# Mutant by mutant: a nanobody against a YdhR family protein

Target, YdhR family protein from Brenneria: MAYLLQVTYRPSARQLGSTRAETFQLAQKINKIDGLIAKIWMSDPQAGLRGGTYLFDDRAHAEAWRDEVMRARTEEGATDMQAHIFEVLDDFTALTWNTPRSWVK

Starting nanobody, the binder, numbered sequentially along the chain: QVQLVESGGGLVQAGGSLRLSCAASRSSFRLDVMGWYRQAPGKQRELVADIRRGGSTDYADSVKGRFTIARDNAKNTAYLQMNSLKPEDTAVYYCNADNFAYPNGDLWGQGTQVTVSS

Co-folded model of the target and the binder:
């Protein structure tokens, strides 16, 4: 059974100043965390928001990462941190799962 | 800031044993991986062993069966037990650790000399 962690926040000036190389390095590290199946990286510059939606193999892994990422982004100066964990409804999700063509190059 | 405090090392005869320790200066700071790299003069730094927070380990082929890595997550400390030491194991051993929530979250110790005499 999969679990989804959704995190959103208002990034600090330090976080907005991150380079593409730093972001790529962070993505490579996040790809190694315990229990991670996928991360959807999210940005809405017009609303002043960043975030991630993470798919985990169990709830305990999602909770452990929630606690750490909330601490890390807050330490980096983010505000309005929000995090929610959902159980994934596997059957409906599988029926509606399509990979964007731009990701399959 | 978090620093890695290393101990152990020294001079030992071939066939002997040493135990290296590496502790984070703050026990509450999460480290997703801890381990050791080593560098002999004129060589590139190479991974010796690492251990994830969940307990999974990786070893260089040259040390498998002789070296054992372990960690105590509550103390934020890793240990490298080095048995059956060979002269080829002579190097400076650097503790390394990383927090995967940060792009620049990796930490390095100052290094500990290990010398194995024949």
């Amino acid at each position: 059974m999969a679990y989804l962690l959704q995190v959103t926040y208002r990034p600090s000036a330090r976080q907005l100043g991150s380079t593409r190389a730093e972001t790529f390095q962070l993505a490579q590290k996040i790809n190694k965390i315990d229990g991670l199946i996928a991360k959807i990286w999210m940005s809405d510059p017009q609303a002043g928001l960043r975030g991630g939606t993470y798919l985990f193999d169990d709830r305990a892994h999602a909770e452990a990462w929630r606690d750490e990422v909330m601490r890390a982004r807050t330490e980096e100066g983010a505000t309005d941190m929000q995090a929610h964990i959902f159980e994934v409804l596997d059957d409906f999700t599988a029926l509606t799962w399509n990979t964007p063509r731009s990701w399959v190059k | 800031q978090v620093q890695l405090v290393e101990s152990g090392g020294g001079l030992v005869q071939a066939g002997g044993s040493l135990r290296l320790s590496c502790a984070a200066s703050r026990s509450s700071f999460r480290l997703d991986v801890m381990g050791w790299y080593r560098q002999a003069p004129g060589k590139q730094r190479e991974l010796v062993a690492d251990i994830r927070r969940g307990g999974s380990t990786d070893y260089a082929d040259s040390v498998k069966g002789r070296f054992t890595i372990a960690r105590d997550n509550a103390k934020n400390t890793a240990y490298l037990q080095m048995n059956s030491l060979k002269p080829e194991d002579t190097a400076v051993y650097y503790c390394n650790a990383d927090n995967f929530a940060y792009p620049n979250g990796d930490l390095w110790g100052q290094g500990t000399q290990v010398t194995v005499s024949s």

Every structure and every outcome below is computed, not measured, so real binding may differ from what is described here.

1. Q: The first incumbent, meaning the best design so far, is the start itself. The mutant makes two changes in the CDR3 loop, A101→I and Y102→R. A101 packs against the target's W65, and its backbone H-bonds to R73. Y102 H-bonds to E75, packs on A72 and E76, and has a backbone H-bond to K29. How does the pair fare?

A: It is computed to be unfavorable, and the incumbent stays. I101 touches more of the target, adding E68, V69 and A72, and R102 forms salt bridges with E75 and E76. But R102 also sits near the target's R14 and R71, and that like charge may offset the gains.

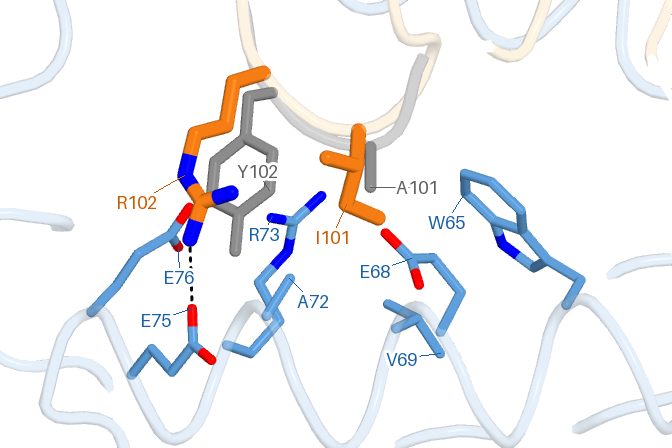
Close-up of A101→I and Y102→R, with the old side chains gray, the new ones orange and target residues including W65, R73, E75 and E76 blue. The close-ups each come from a single predicted structure, whose polar contacts are dashed; some don't hold up in repeat predictions, and the text doesn't count them.

2. Q: The mutant makes the changes S28→D in CDR1 and F100→L in CDR3. S28 has no steady contact with the target, while F100 packs on K29, K32 and I33. Does a smaller, non-aromatic side chain serve at 100?

A: The mutant is computed to be unfavorable and is dropped. The model gives no reliable placement, so new contacts can't be read. Leucine lacks the flat aromatic ring that phenylalanine lays against this patch, which may matter, though S28→D could share the blame.

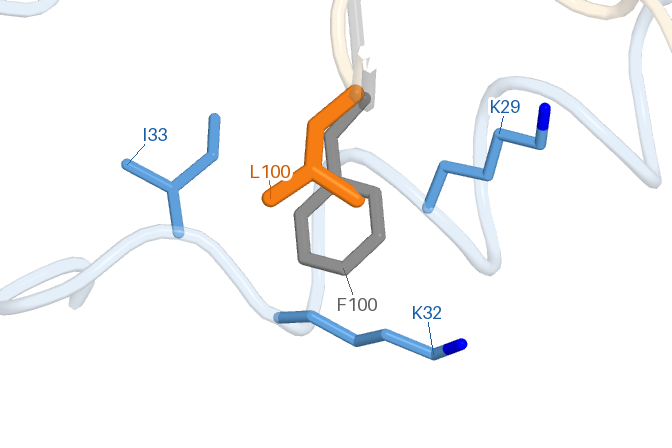
Close-up of F100→L near the target's K29, K32 and I33.

3. Q: Three changes come together: F29→V in CDR1, and F100→P and P103→I in CDR3. F29 makes no steady contact. F100 covers K29, K32 and I33. P103 packs on E22 and L26, with a backbone H-bond to K29. What happens?

A: Unfavorable is the computed verdict, and the incumbent is kept. The binding pose is again too uncertain to interpret. Proline is small and not aromatic, so it probably replaces F100 poorly, but the three effects can't be separated.

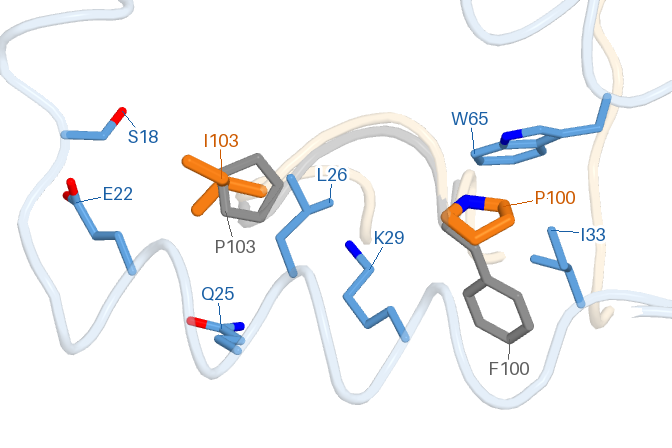
Close-up of F100→P and P103→I, with the target's E22, L26, K29 and I33 among the residues drawn.

4. Q: This mutant changes CDR2 twice, R52→H and D58→E. R52 only grazes the target's K32, and D58 has no steady contact. What might histidine do at 52?

A: The mutant is computed to be favorable, so H52 and E58 are carried forward. The H52 side chain H-bonds to the backbone of K32 and to D34, and packs on D34. Nearby, R53 gains a salt bridge with D34. Histidine is polar and less strongly charged than arginine, which probably suits a spot beside K32. E58 still touches nothing, so its share is unknown.

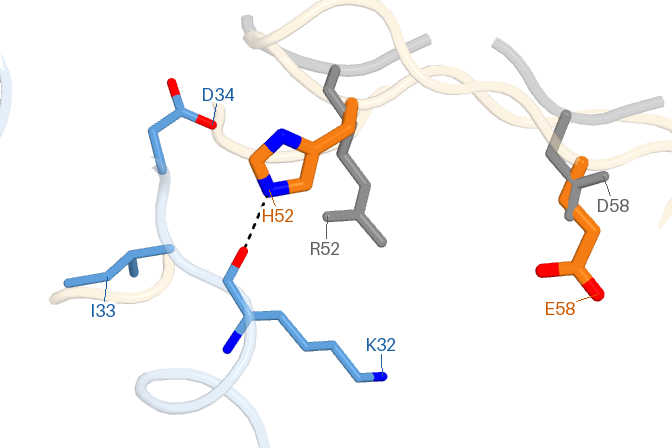
Close-up of R52→H and D58→E, with the target's K32, I33 and D34.

5. Q: From the new incumbent, the changes are H52→R, F100→L and P103→I. H52 bonds to the K32 backbone and D34, F100 packs on K29, K32 and I33, and P103 now keeps only its backbone H-bond to K29. Does the trio help?

A: It is computed to be unfavorable, and none of it is kept. L100 holds its old contacts and adds W65, and I103 packs on E22 and L26. R52, however, loses its contacts with D34, and R53 loses its salt bridge there. A likely cost is the weaker hold on D34's negative charge.

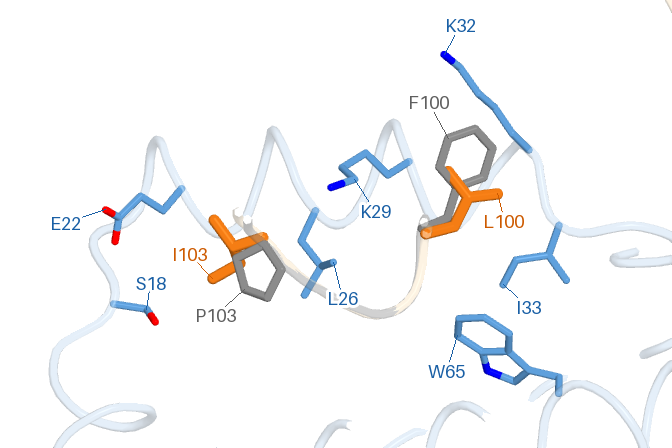
Close-up of F100→L and P103→I, with target residues including E22, L26, K29 and K32.

6. Q: The changes are A101→G and Y102→N, both in CDR3. A101 packs on W65 and its backbone H-bonds to R73. Y102 packs on A72, H-bonds to E75, and has a backbone H-bond to K29. Can smaller side chains do the job?

A: This mutant is computed to be strongly unfavorable, and the incumbent stands. No trustworthy pose emerges, so the contacts are unknown. Both changes remove bulk, and N102 also lacks an aromatic ring, so lost packing is a plausible cause.

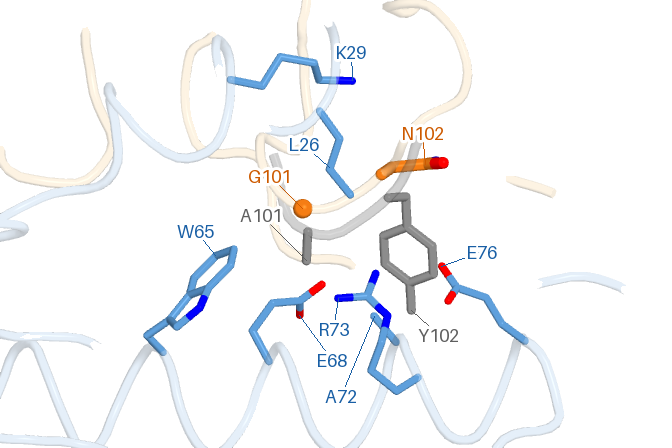
Close-up of A101→G and Y102→N, with the target's W65, A72 and R73 among the residues drawn.

7. Q: Here the changes are D32→T in CDR1 and A101→S in CDR3. D32 just reaches the target's I33, while A101 packs on W65 and its backbone H-bonds to R73. Serine is nearly alanine's size. Is the swap tolerated?

A: The pair is computed to be strongly unfavorable and is not kept. The model can't place the mutant with confidence. Serine does put a polar group near W65, but that seems too small a change to explain so large an effect, and the cause stays open.

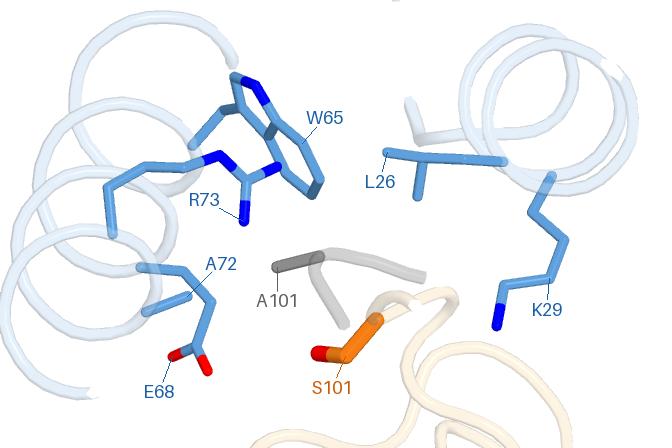
Close-up of A101→S laid onto the earlier design's pose, with the target's W65, E68 and R73 among the residues drawn.

8. Q: Two CDR3 changes, P103→L and D106→E, are made together. P103 holds K29 through a backbone H-bond, and D106 has no steady contact. What does leucine bring?

A: The computed result is favorable, and L103 and E106 join the incumbent. L103 keeps the backbone H-bond to K29 and now packs on E22. Leucine's longer hydrophobic side chain probably covers more of the target than proline's ring. E106 still makes no contact, so its part is unclear.

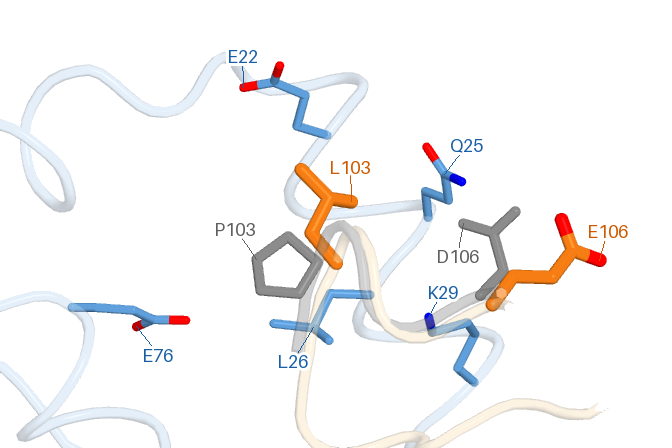
Close-up of P103→L and D106→E, with target residues including E22, L26 and K29.

9. Q: The changes H52→R and F100→L are tried on the incumbent that carries L103. H52 bonds to the K32 backbone and D34, and F100 packs on K29, K32 and I33. Does the new background make a difference?

A: It does not rescue them: the mutant is computed to be strongly unfavorable. L100 touches the same three residues as F100 did, while R52 packs on K32 and drops D34. The salt bridge from R53 to D34 is lost too. Placing arginine's positive charge against K32 may be part of the problem.

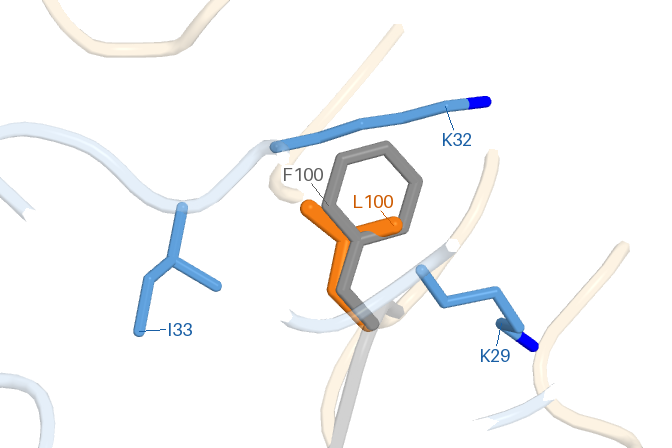
Close-up of F100→L beside the target's K29, K32 and I33.

10. Q: The mutant combines R53→T in CDR2 with N99→P and F100→W in CDR3. R53 forms a salt bridge with D34, N99 H-bonds to E68, and F100 packs on K29, K32 and I33. Would a larger aromatic at 100 pay off in this company?

A: The combination is computed to be strongly unfavorable, so the incumbent remains. Its pose is not dependable. T53 has no charge to pair with D34, a likely loss, but the result says little about W100 by itself.

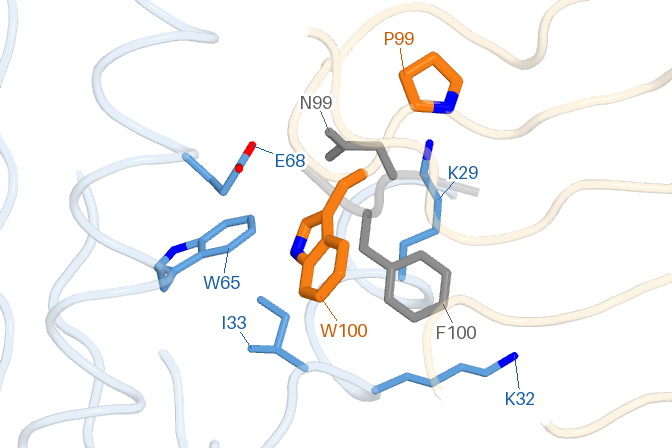
Close-up of N99→P and F100→W, with the target's K29, K32, W65 and E68 among the residues drawn.

11. Q: Now the changes are R53→D, D98→V and L103→F. R53 pairs with D34, D98 forms a salt bridge with K29, and L103 packs on E22 with a backbone H-bond to K29. What follows when charges are altered at two places?

A: Strongly unfavorable, by computation, and nothing is carried forward. The model offers no clear pose. D53 would set a negative charge near D34, and V98 can't pair with K29, so charge is the likeliest trouble. F103 can't be judged separately.

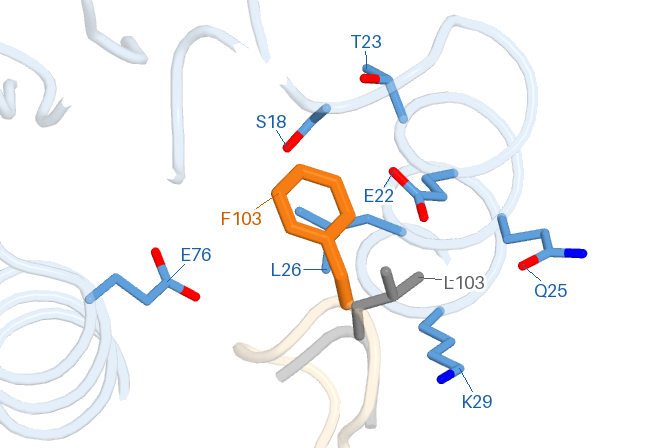
Close-up of L103→F, with target residues including E22, L26 and K29.

12. Q: The changes are R30→W in CDR1, R53→Q in CDR2 and Y102→W in CDR3. R30 packs on W65 and E68, R53 pairs with D34, and Y102 H-bonds to E75 and packs on A72. Can neutral side chains stand in for the two arginines?

A: This mutant is computed to be strongly unfavorable, and the incumbent holds. Its contacts can't be read with confidence. Two positive charges near the acidic D34 and E68 are gone, which probably hurts, and W102 adds its own uncertainty.

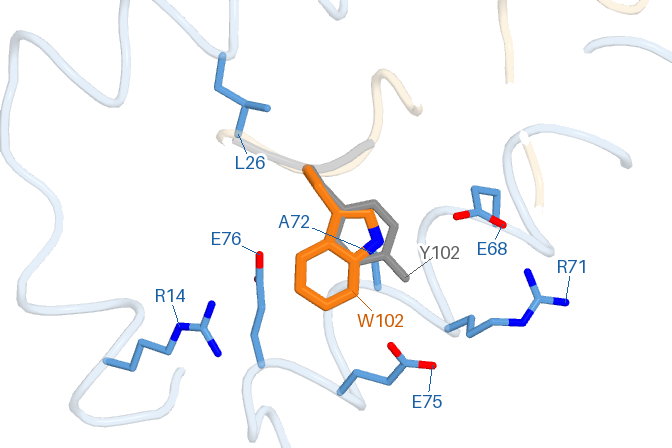
Close-up of Y102→W, with the target's E68, R71, A72 and E75 among the residues drawn.

13. Q: R30→V, G54→Y and L103→R are the changes. R30 packs on W65 and E68, G54 offers a backbone H-bond to D34, and L103 packs on E22 and has a backbone H-bond to K29. Do larger side chains at 54 and 103 gain ground?

A: They gain contacts, yet the mutant is computed to be strongly unfavorable. Y54 packs on D34, H61 and A64, and R103 H-bonds to S18 and packs on L26. Meanwhile R53 switches its salt bridge from D34 to E68, N99 loses its H-bond to E68, and the binder's D32 ends up near E68. That like charge may count against it.

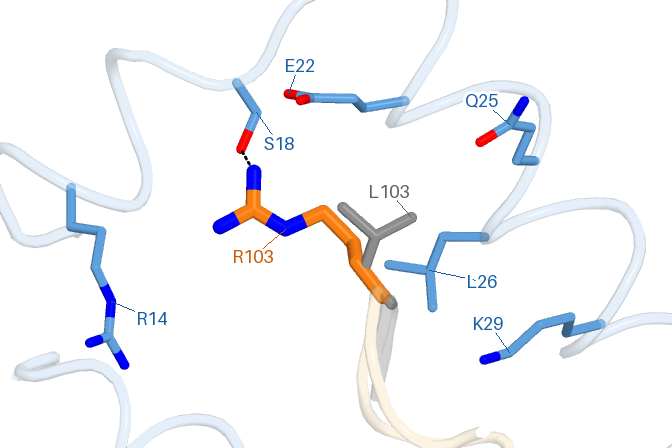
Close-up of L103→R, with target residues including S18, E22, L26 and K29.

14. Q: In CDR3, the changes are N99→E and L103→Y. N99 H-bonds to E68, while L103 packs on E22 and has a backbone H-bond to K29. Is a negative charge welcome at 99?

A: The mutant is computed to be strongly unfavorable and is set aside. E99 forms a salt bridge with R71 but lies close to E68, where like charges probably repel. Y103 packs on S18, E22 and L26, but the backbone H-bond to K29 disappears.

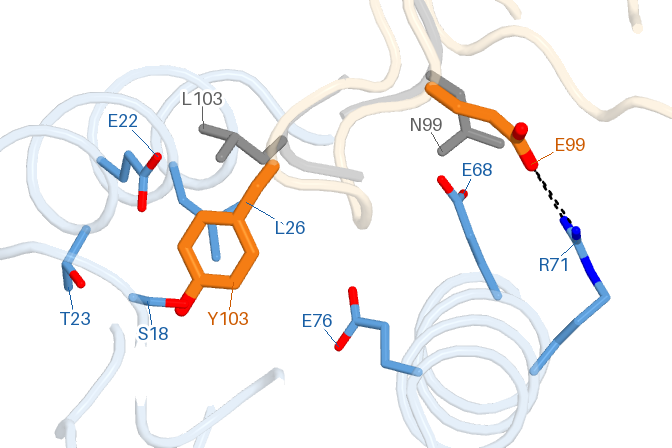
Close-up of N99→E and L103→Y, with the target's E22, L26, E68 and R71 among the residues drawn.

15. Q: The changes are F29→S in CDR1, G54→S in CDR2 and L103→I in CDR3. F29 has no steady contact, G54 has a backbone H-bond to D34, and L103 packs on E22 with a backbone H-bond to K29. What does this mix do?

A: It is computed to be favorable, and S29, S54 and I103 are carried forward. I103 keeps both of its contacts and adds L26, a hydrophobic match that probably helps. R30 gains a salt bridge with D34, while S54 only grazes that residue. S29 touches nothing, and the three contributions can't be divided.

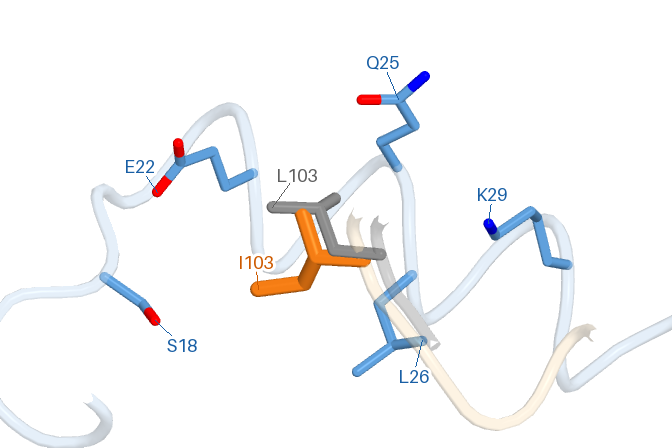
Close-up of L103→I, with target residues including E22, L26 and K29.

16. Q: The mutant has H52→L in CDR2 and A101→Y in CDR3. H52 H-bonds to the K32 backbone and packs on D34. A101 packs on W65, and its backbone H-bonds to R73. Is there room for tyrosine, and can leucine replace histidine?

A: Together they are computed to be strongly unfavorable, leaving the incumbent in place. The predicted pose is too vague to show contacts. Leucine's side chain can't form the H-bond that H52 makes, a likely loss. Y101 may also be too bulky.

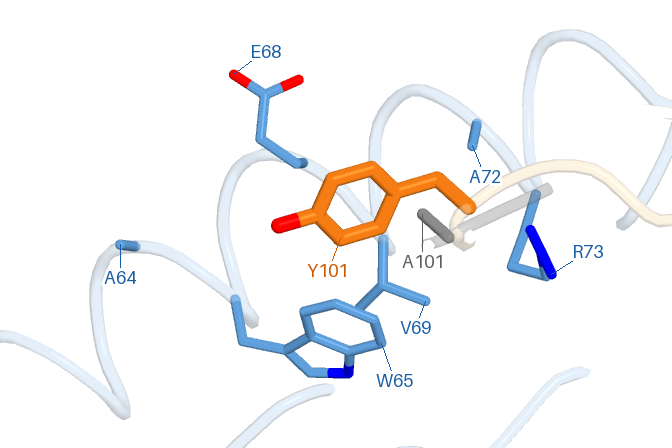
Close-up of A101→Y, with the target's W65, E68, A72 and R73 among the residues drawn.

17. Q: Three changes are combined: R53→G, Y102→F and I103→L. R53 pairs with D34, Y102 H-bonds to E75 and packs on A72, and I103 packs on E22 and L26. How much do these details matter?

A: The mutant is computed to be unfavorable, and the incumbent is unchanged. F102 still packs on A72 and E75 but lacks the side-chain H-bond, and L103 swaps L26 for Q25. G53 has no side chain to pair with D34, and R30's salt bridge there vanishes too. Weaker charge pairing at D34 is the probable cause.

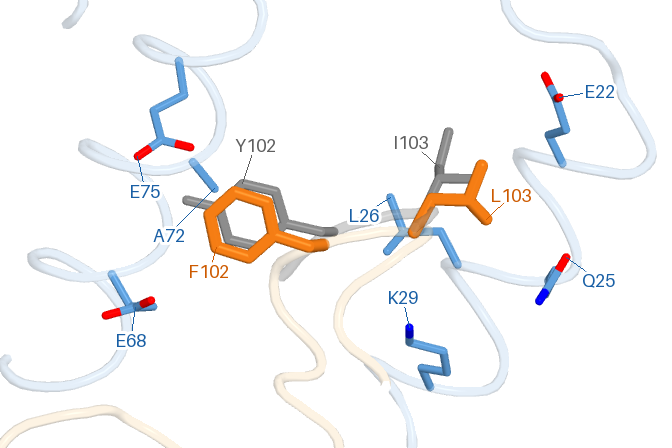
Close-up of Y102→F and I103→L, with target residues including E22, L26, A72 and E75.

18. Q: The changes are S54→I, F100→A and I103→K. S54 lightly touches D34, F100 packs on K29, K32 and I33, and I103 packs on E22 and L26. What becomes of the packing in CDR3?

A: Strongly unfavorable is the computed outcome, and all three changes are dropped. The pose can't be trusted, so the contacts are unknown. Alanine is far too small to cover what phenylalanine covers, a likely factor alongside the charge placed at 103.

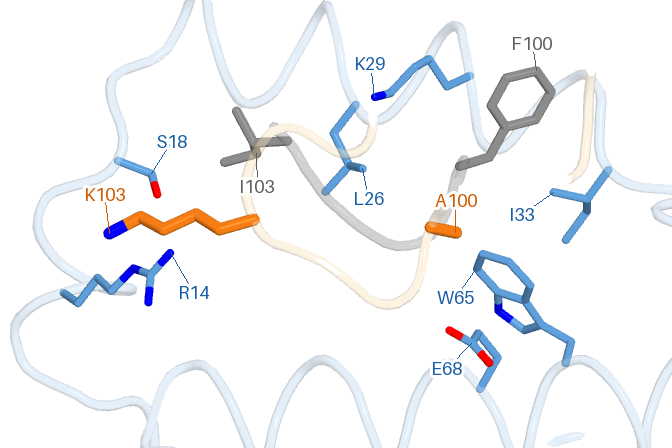
Close-up of F100→A and I103→K laid onto the earlier design's pose, with the target's L26, K29 and I33 among the residues drawn.

19. Q: The changes are S28→D, H52→R and F100→L. S28 has no steady contact, H52 H-bonds to the K32 backbone and packs on D34, and F100 packs on K29, K32 and I33. Does this set work on the current incumbent?

A: The mutant is computed to be strongly unfavorable. L100 keeps the contacts of F100, D28 touches nothing, and S54 gains H-bonds to D34. But R30 loses both its salt bridge with D34 and its packing on W65. R52 again packs on K32, and the like charge there may contribute.

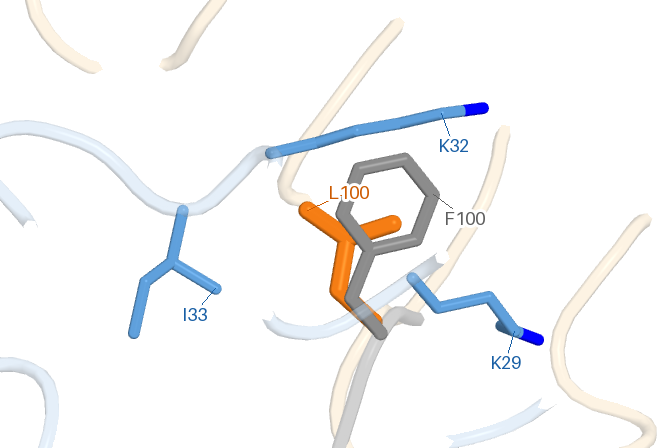
Close-up of F100→L with the target's K29, K32 and I33.

The overall best is the mutant from paragraph 15, computed to be strongly favorable against the start. It carries F29→S, R52→H, G54→S, D58→E, P103→I and D106→E.

Best design: QVQLVESGGGLVQAGGSLRLSCAASRSSSRLDVMGWYRQAPGKQRELVADIHRSGSTEYADSVKGRFTIARDNAKNTAYLQMNSLKPEDTAVYYCNADNFAYINGELWGQGTQVTVSS

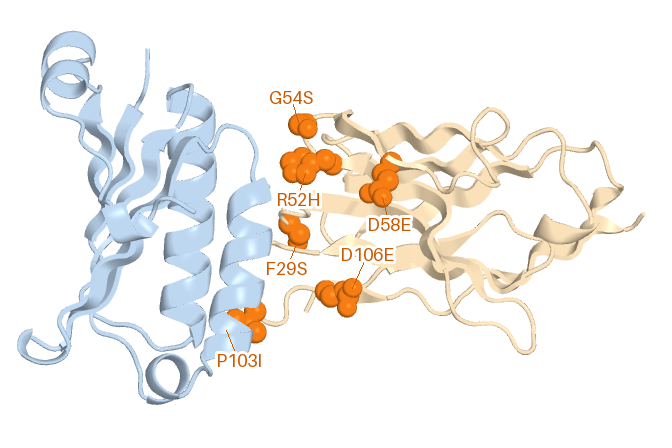
The whole final complex, target pale blue and binder pale orange, with the side chains that differ from the start as orange spheres.

What this target wants from a binder

The predictions favor a CDR3 that lies across two stretches of target helix, one with E22, L26 and K29 and the other with W65, E68, A72 and E75. F100 is best left as phenylalanine: leucine, proline, tryptophan and alanine all appear only in unfavorable mutants, even where leucine keeps the same contacts. Position 101 favors alanine, since both smaller and larger replacements do poorly. Y102 seems to need its ring and its H-bond to E75. At 103 a medium-sized hydrophobic side chain fits best. Isoleucine is in the best design, although it also appears in two unfavorable mutants that change F100, and aromatic or positively charged residues there do poorly.

Charge matters around the edges. The predictions favor positive R30 and R53 near the acidic D34 and E68, negative D98 against K29, and neutral, polar N99 beside E68. At 52, histidine is favored over arginine and leucine.

What to avoid is a negative charge facing D34 or E68, added positive charge near K32 or R71, and loss of the aromatic ring at 100. Nearly all of this rests on changes made together, so each lesson is a strong hint, not an isolated proof. The changes at 29, 58 and 106 touch nothing on the target, and their value remains unexplained.